# Nanobody substitutions at the surface of RsfS

The target was ribosomal silencing factor RsfS from Spirochaeta thermophila: MEGTVKNELDVREIAEFLEDHKARDVVALDLRGISPIADFFVIATFQSEGHLRGLLGQLTTFCEEKALFPLSGTGRLSYSEWVLLDYGVLVIHLMSERLRGFYQLEKLWHEAPVIYGSSSKSS

The starting binder was a nanobody (VHH), numbered sequentially rather than by an antibody scheme: QVQLVESGGGLVQAGGSLRLSCAASGFTSEPNLTHWYRQAPGKEREWVAAINDDGDRTHYADSVKGRFTISRDNAKNTVYLQMNSLKPEDTAVYYCNVIVLSGGIWPEEYWGQGTQVTVSA

A model of the two together, with the target as the first chain:
């Protein structure tokens, strides 16, 4: 299907892209066989609203070059402190530092294989 | 389906106290975060405080640290904001915001109607 993440490599490249563009604590998880809702789960922390705006533009362009397009658009929550990108089998969460440390999103899936990064308590 | 009912606002003199409540229904078994926001006339809505679903993590804006306390009673599915040492600058409509993480993946955001807090000099 056009616009669908094809494999684990695409997810790793997206996670690397986020880290290369200064997102912090980038984590990618493989949920295949664990969750019926999504195959891959990416979480990253943005450092400011300006960083988020730049990151969204650059990430969207990067994904379009791979023929990946959001299925339902960009979700913005808590006055843009939490942004959801829904690519179907891949869901990307961009969170402010405040919300990232507070919500502990990746702990819900602590048993999932890690494709990229590791859980971090430092910073 | 999720419903938030805020209460406890009112008129109080500077130095006084108020306790706001946000009673929630429709998501008792799902991961969630609760925030308080406020909006003064002519200003943008600003974040005030946050509490996670089991109540062991809290966070405050610098402007309210030491004066406001967020807490929750999960038996009543209610989050509270205790506001002490109130200042005229705290005058605003206060909003309860809940983010529910459906299926552990999909955040859904809900807002209450707001409750007016007015602090007179």
């Amino acid at each position: 299907m056009e616009g669908t993440v094809k494999n684990e490599l695409d997810v790793r490249e997206i996670a690397e892209f986020l880290e290369d563009h200064k997102a912090r604590d980038v984590v990618a998880l493989d949920l295949r066989g664990i969750s019926p809702i999504a195959d891959f789960f990416v979480i990253a922390t943005f450092q400011s609203e300006g960083h988020l705006r730049g990151l969204l533009g650059q990430l969207t362009t990067f994904c379009e070059e791979k023929a990946l397009f959001p299925l339902s658009g960009t979700g913005r929550l808590s006055y843009s402190e939490w942004v959801l990108l829904d690519y179907g089998v891949l869901v990307i969460h961009l969170m402010s530092e405040r919300l990232r440390g507070f919500y502990q999103l990746e702990k819900l899936w602590h048993e999932a294989p890690v494709i990229y990064g590791s859980s971090s308590k430092s910073s | 389906q999720v419903q938030l009912v805020e209460s406890g606002g009112g008129l109080v003199q500077a130095g006084g106290s108020l306790r706001l409540s946000c009673a929630a229904s429709g998501f008792t078994s799902e991961p969630n975060l609760t925030h308080w926001y406020r909006q003064a006339p002519g200003k943008e809505r600003e974040w005030v405080a946050a509490i996670n679903d089991d109540g062991d993590r809290t966070h405050y804006a610098d402007s309210v640290k030491g004066r406001f306390t967020i807490s929750r009673d999960n038996a009543k599915n209610t989050v509270y904001l205790q506001m002490n040492s109130l200042k005229p600058e705290d005058t605003a409509v206060y909003y309860c915001n809940v983010i529910v993480l459906s299926g552990g993946i999909w955040p859904e955001e809900y807002w209450g109607q707001g409750t007016q807090v007015t602090v007179s000099a």

Every structure here was predicted, and every binding outcome was inferred from those structures rather than measured.

## 1. Arg57Lys/Pro107Glu

The binder's Arg57, in the CDR2 loop, lay against target Phe102, while Pro107, in CDR3, nestled among target Leu77, Trp82, Leu84 and His93. After Arg57Lys/Pro107Glu, the binder was predicted to bind more loosely, so the starting design remained the current lead. The variant could not be placed reliably on the target. A charged glutamate would plausibly suit that largely nonpolar patch less than a rigid proline ring, though the lysine may also have contributed.

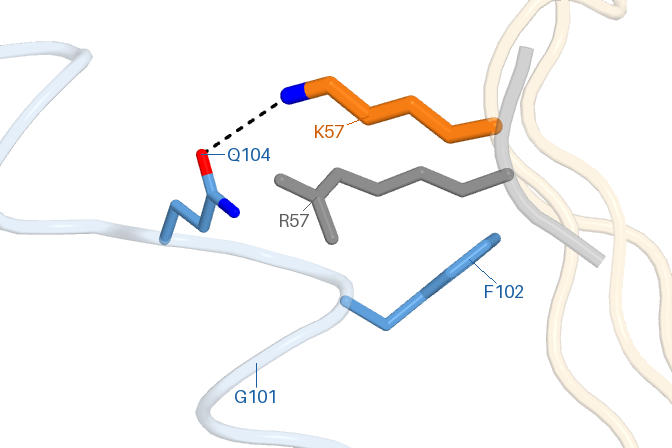
Arg57Lys near target Gly101, Phe102 and Gln104, with the old side chain in gray, the new one in orange and target residues in blue. Only one of the repeated predictions is pictured each time, with dashes for its possible hydrogen bonds; only those that persist from model to model count as bonds in the text.

## 2. Leu101Ile

In CDR3, the binder's Leu101 touched target Trp82, Tyr103 and Leu105. Taken on its own, Leu101Ile strongly favored predicted binding, and the variant became the current lead. Isoleucine kept the same partners, so the contacts alone did not explain the gain. It is as large and hydrophobic as leucine but branches closer to the backbone, which may have improved the fit or steadied the loop.

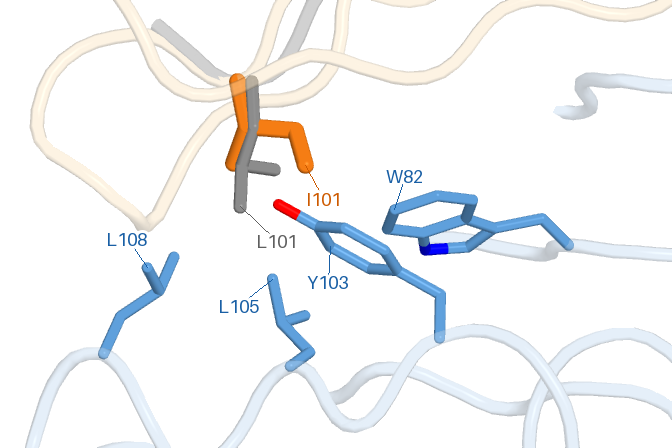
Leu101Ile beside target Trp82, Tyr103, Leu105 and Leu108.

## 3. Gly104Arg/Ile105Leu

Further along CDR3, Gly104 made a backbone hydrogen bond to target Trp109. Its neighbor Ile105 sat among target Leu31, Ile37, Phe41, Val91 and Trp109, with a backbone hydrogen bond to His93. With Gly104Arg/Ile105Leu applied, predicted binding was greatly reduced, and the current lead stood. No dependable complex emerged. Arginine was the more drastic change, since glycine allows tight turns that other residues resist, but the pair could not establish which substitution was responsible.

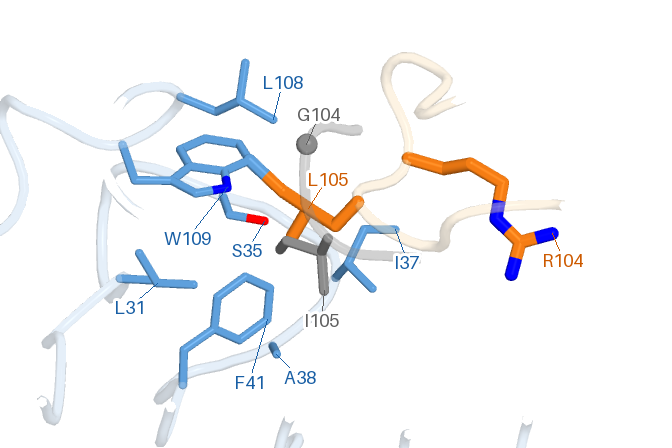
Gly104Arg/Ile105Leu with target Leu31, Ile37, Phe41 and Trp109.

## 4. Ile105Pro

This substitution changed only the binder's Ile105, which occupied that hydrophobic pocket and hydrogen-bonded to target His93. Of the current lead and the Ile105Pro variant, the better predicted binder was the lead, by a wide margin. The variant's position on the target was uncertain. Proline has a shorter reach, lacks a backbone NH and restricts the chain, so it could have compromised both the pocket filling and the hydrogen bonding.

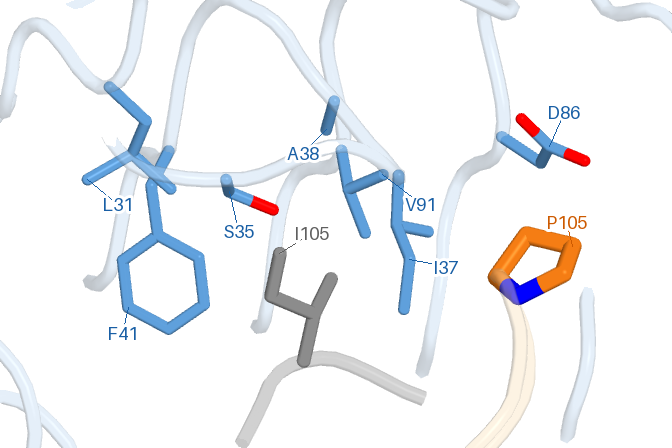
Ile105Pro, overlaid on the earlier design's pose, near target Leu31, Ile37, Phe41 and Val91.

## 5. Gly103Tyr/Gly104Arg

The CDR3 residue Gly103 only grazed target Ile37 and Trp109, while Gly104 hydrogen-bonded to Trp109. For the Gly103Tyr/Gly104Arg variant, binding was expected to be weaker than the current lead's, and the pair was dropped.

The new tyrosine skimmed target Ile34 through Ile37 and Trp109. The arginine brushed Ile37 but did not keep the hydrogen bond. Elsewhere, the binder's Ile105 lost target Leu31 and Ile37, and its Leu33 lost Trp82. The added bulk seemed to shift the loop, trading close packing for glancing contacts.

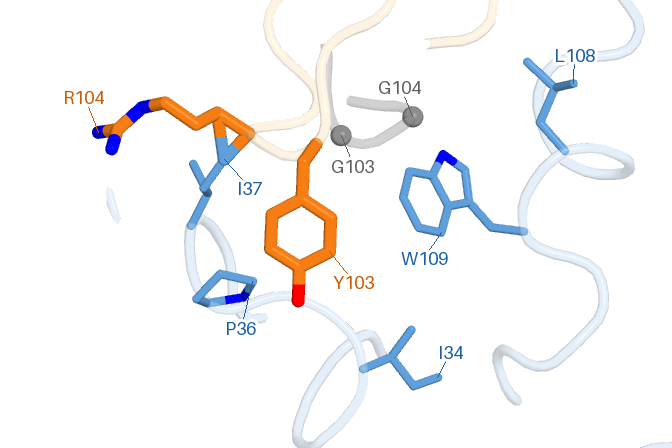
Gly103Tyr/Gly104Arg beside target Ile34, Pro36, Ile37 and Trp109.

## 6. Leu33Ile

The binder's Leu33, in CDR1, rested against the aromatic target residues Trp82, Phe102 and Tyr103. After Leu33Ile, the binder was predicted to bind far more loosely, leaving the current lead in place.

Isoleucine kept Phe102 and Tyr103 but no longer reached Trp82, and the binder's Ile99 lost target Leu77 while gaining Tyr103. Leucine carries its branch farther from the backbone, which probably let it span this aromatic cluster. The same exchange had helped predicted binding at binder position 101, so its value depended on the surroundings.

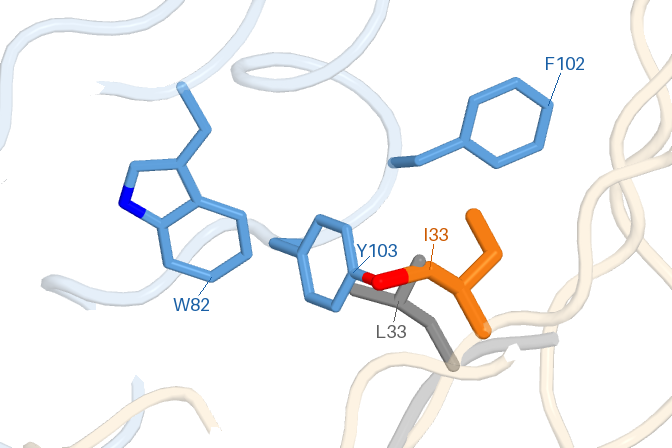
Leu33Ile among target Trp82, Phe102 and Tyr103.

## 7. Asn52Phe/Pro107Ala

Asn52, in CDR2, contacted target Tyr103, and the binder's Pro107 lay against target Leu77, Trp82, Leu84 and His93. Taken together, Asn52Phe/Pro107Ala strongly disfavored predicted binding, and neither was kept. The prediction did not settle on a credible arrangement. Alanine would cover less of the patch and loosen the loop, while phenylalanine might crowd the CDR2 contact. Either effect could account for the result.

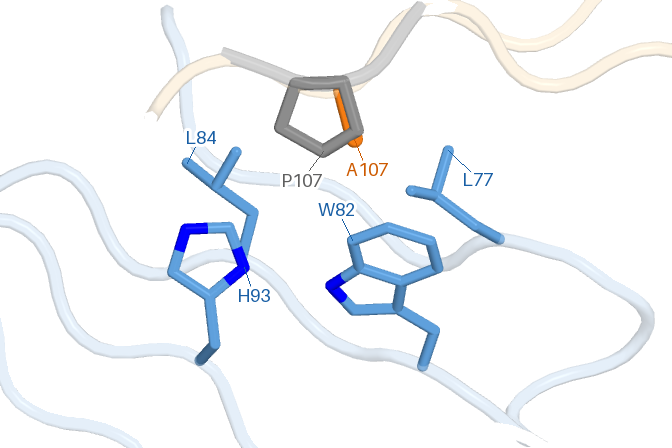
Pro107Ala near target Leu77, Trp82, Leu84 and His93.

## 8. Asp53Asn/Gly104Lys

Asp53, in CDR2, made only light contact with target Tyr103, and the binder's Gly104 supplied the backbone hydrogen bond to Trp109. With Asp53Asn/Gly104Lys applied, modelled binding was much reduced, and the current lead was retained. No trustworthy pose was available to inspect. Lysine, like arginine, may have been hard to accommodate in the CDR3 turn, although removing the aspartate's charge could also have mattered.

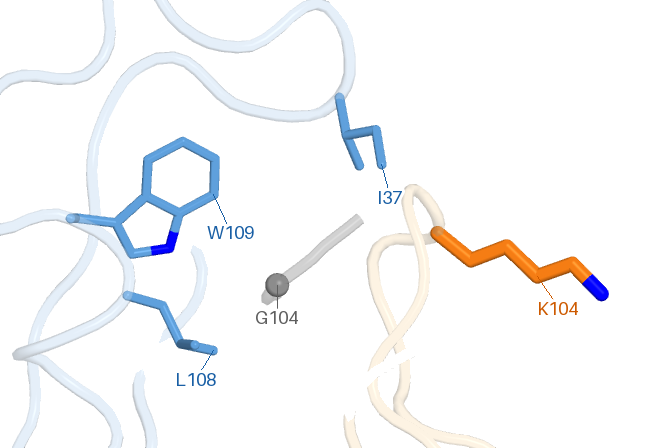
Gly104Lys, superimposed on the earlier design's pose, near target Ile37, Leu108 and Trp109.

## 9. Gly103Arg

Here the binder's Gly103, at the edge of target Ile37 and Trp109, was replaced alone. Between the current lead and the Gly103Arg variant, the predictions strongly preferred the lead. Arginine made firmer contact with Ile37, but over in CDR2, Arg57 lost a hydrogen bond to the backbone of target Phe102. A side chain here may have altered the loop enough to change how the whole nanobody sat, at a cost the local contact did not repay.

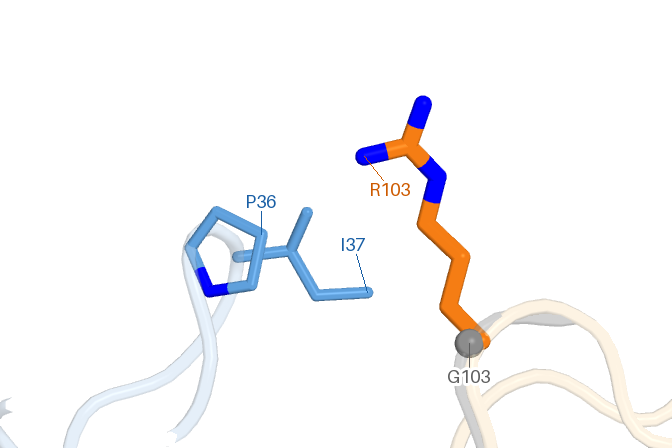
Gly103Arg beside target Pro36 and Ile37.

## 10. Ile101Tyr

The binder's Ile101, carried forward from variant 2, fitted against target Trp82, Tyr103 and Leu105. For the Ile101Tyr variant, binding was expected to be much weaker than the current lead's, so isoleucine stayed. The complex could not be modelled with confidence. This site had accepted both leucine and isoleucine, which suggested room for a compact aliphatic group but not for a long aromatic side chain with a polar tip.

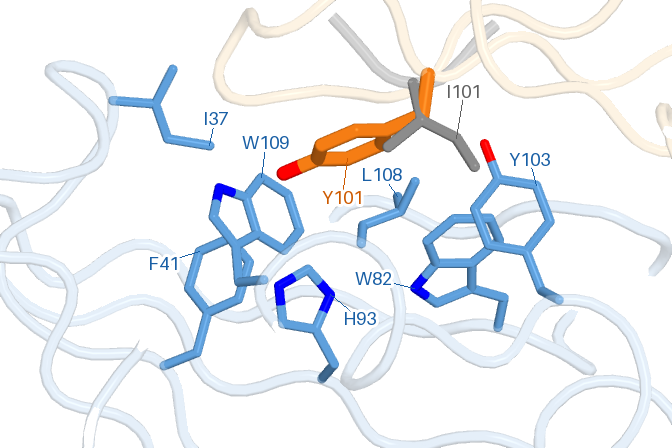
Ile101Tyr with target Trp82, His93, Tyr103 and Trp109.

## 11. Gly104Ser/Ile105Phe

The binder's Gly104 and Ile105 made backbone hydrogen bonds to target Trp109 and His93, respectively, with the isoleucine lodged in the pocket around Phe41. After Gly104Ser/Ile105Phe, the binder was expected to bind far less tightly, and the current lead was unchanged.

Phenylalanine still reached the pocket, gaining Ser35 and losing Val91, but both hydrogen bonds disappeared, and serine merely brushed Ile37. The binder's Leu33, Ile99 and Ile101 lost target Trp82, Leu77 and Leu105, respectively, while Asn52 gained Phe102 and Ile101 gained Leu108. The larger ring, the loss of glycine or both probably pushed the loop out of position.

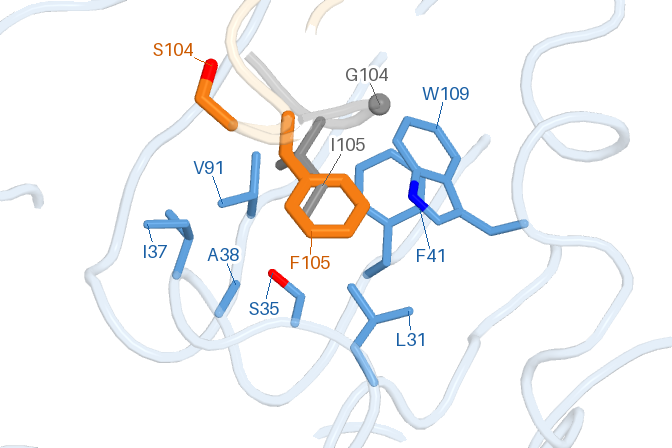
Gly104Ser/Ile105Phe among target Leu31, Ser35, Ile37, Phe41 and Trp109.

## 12. Asp53Leu

The binder's Asp53 sat at the rim of the interface, just reaching target Tyr103. On its own, Asp53Leu was predicted to disfavor binding heavily and was not carried forward. Leucine found no consistent partner on the target, although the neighboring Asn52 gained target Phe102. These small changes did not explain so large an effect. Aspartate may have helped shape the CDR2 turn or contributed a useful charge.

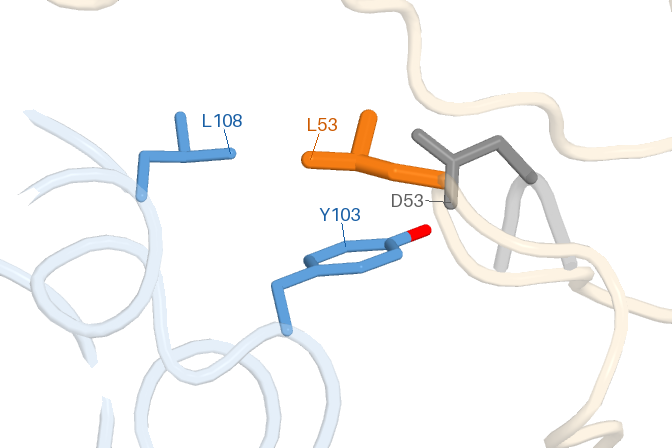
Asp53Leu near target Tyr103 and Leu108.

## 13. Asn97His

At the base of CDR3, Asn97 lightly touched target Ser78. With Asn97His applied, predicted binding fell sharply, so the current lead remained. Histidine pressed more closely against Ser78, but the binder's Ile99 lost target Leu77. The ring may have acted as a wedge, making a contact of its own while lifting a nearby hydrophobic one away.

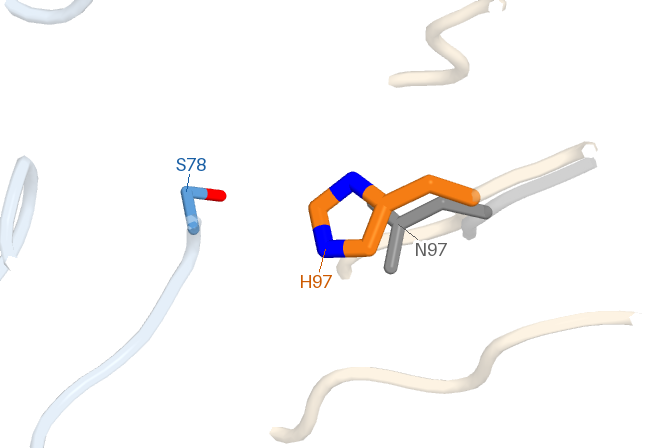
Asn97His next to target Ser78.

## 14. Ile105Leu/Trp106Tyr

In the current lead's CDR3, Ile105 filled the pocket lined by target Leu31, Ile37, Phe41, Val91 and Trp109, while Trp106 lay against Leu84 and Asp86. Of the lead and the Ile105Leu/Trp106Tyr variant, the better predicted binder was the variant, which became the current lead.

Leucine kept the backbone hydrogen bond to His93 and the pocket contacts other than Val91. Tyrosine left Leu84 and Asp86 for Ile37 and Val91. The smaller ring may have let the two residues share this hydrophobic surface more comfortably, but neither could be credited alone. Leucine's acceptance here also pointed toward Gly104Arg as the likelier problem in variant 3.

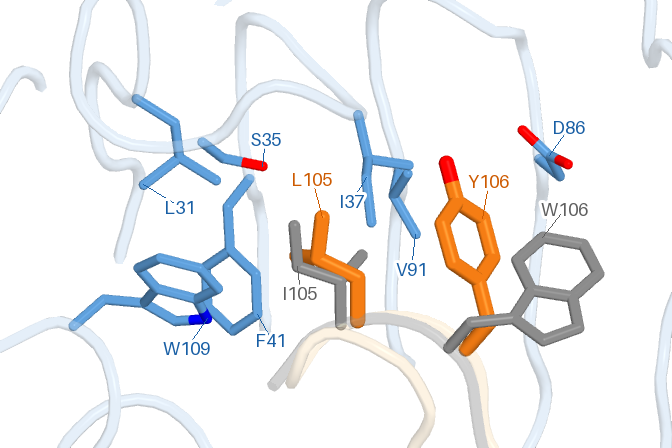
Ile105Leu/Trp106Tyr with target Leu31, Ile37, Phe41, Asp86, Val91 and Trp109.

## 15. Gly103Tyr/Gly104Arg

This pair was now applied to the new lead, in which the binder's Gly103 still grazed target Ile37 and Trp109 and Gly104 still hydrogen-bonded to Trp109. The variant's binding was expected to be far weaker than the current lead's, and both glycines stayed. This time no reliable binding arrangement was found. Changing the neighboring residues had apparently not made the turn any more tolerant of bulk.

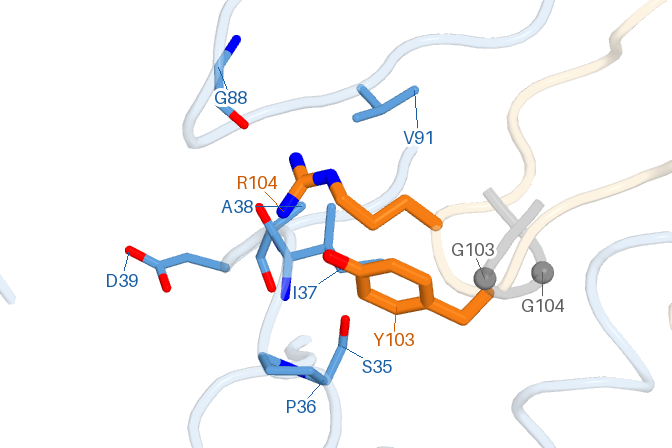
Gly103Tyr/Gly104Arg, laid over the earlier design's pose, near target Ser35, Pro36, Ile37 and Ala38.

## 16. Leu33Ile

In the current lead, the binder's Leu33 still spanned target Trp82, Phe102 and Tyr103. After Leu33Ile, the binder was predicted to bind much more loosely, and leucine was retained. Again the Trp82 contact vanished and the binder's Ile99 gained target Tyr103. The binder's His35 also lost a hydrogen bond to target Arg98, and Pro107 lost target His93. Losing Trp82 in both backgrounds supported the idea that leucine's reach mattered.

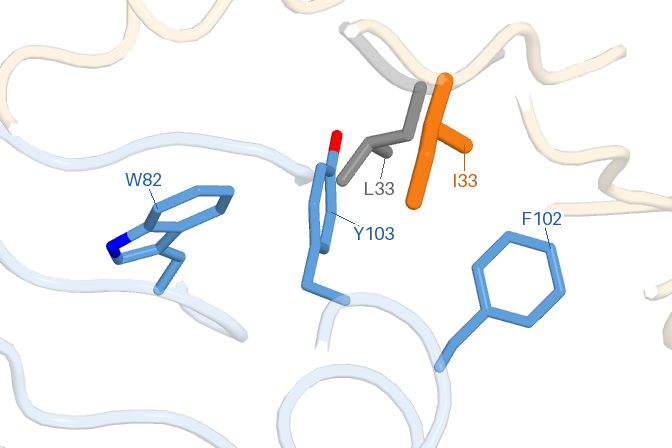
Leu33Ile against target Trp82, Phe102 and Tyr103.

## The final design and the target's preferences

The best design overall was variant 14, carrying Leu101Ile/Ile105Leu/Trp106Tyr. It had a confidently modelled interface and was predicted to bind far better than the starting nanobody.

Its sequence was: QVQLVESGGGLVQAGGSLRLSCAASGFTSEPNLTHWYRQAPGKEREWVAAINDDGDRTHYADSVKGRFTISRDNAKNTVYLQMNSLKPEDTAVYYCNVIVISGGLYPEEYWGQGTQVTVSA

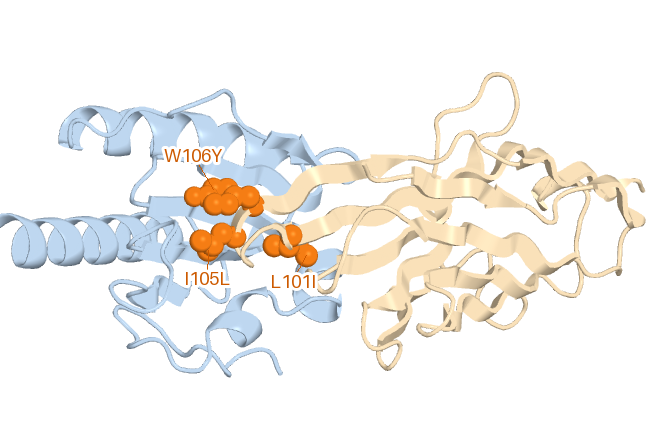
The final complex, with the target in pale blue, the binder in pale orange and the side chains that differ from the start as orange spheres.

The predictions favored closely fitted hydrophobic side chains, mostly from CDR3. At binder position 101, isoleucine best suited target Trp82, Tyr103 and Leu105. At binder position 105, a branched aliphatic residue suited the pocket of target Leu31, Ile37, Phe41 and Trp109 while keeping the backbone hydrogen bond to His93, with leucine beside Tyr106 the preferred pairing. In CDR1, Leu33 was favored for spanning target Trp82, Phe102 and Tyr103.

The binder's Ile99 and Pro107 covered the patch around target Leu77 and Trp82, and its Gly103 and Gly104 seemed to allow the turn beside target Trp109. Pro107 and Gly104, however, were only ever replaced alongside other residues. Supporting contacts came from the binder's Arg57 at target Gly101 and Phe102, His35 and Trp47 at Arg98, and Tyr37, Arg45 and Trp111 at Tyr79.

On the binder, the predictions argued against replacing either glycine, and against tyrosine at 101, proline at 105, isoleucine at 33, leucine at 53 and histidine at 97. They favored refining the shape of side chains already in place over adding bulk, which repeatedly gained a local contact while losing others.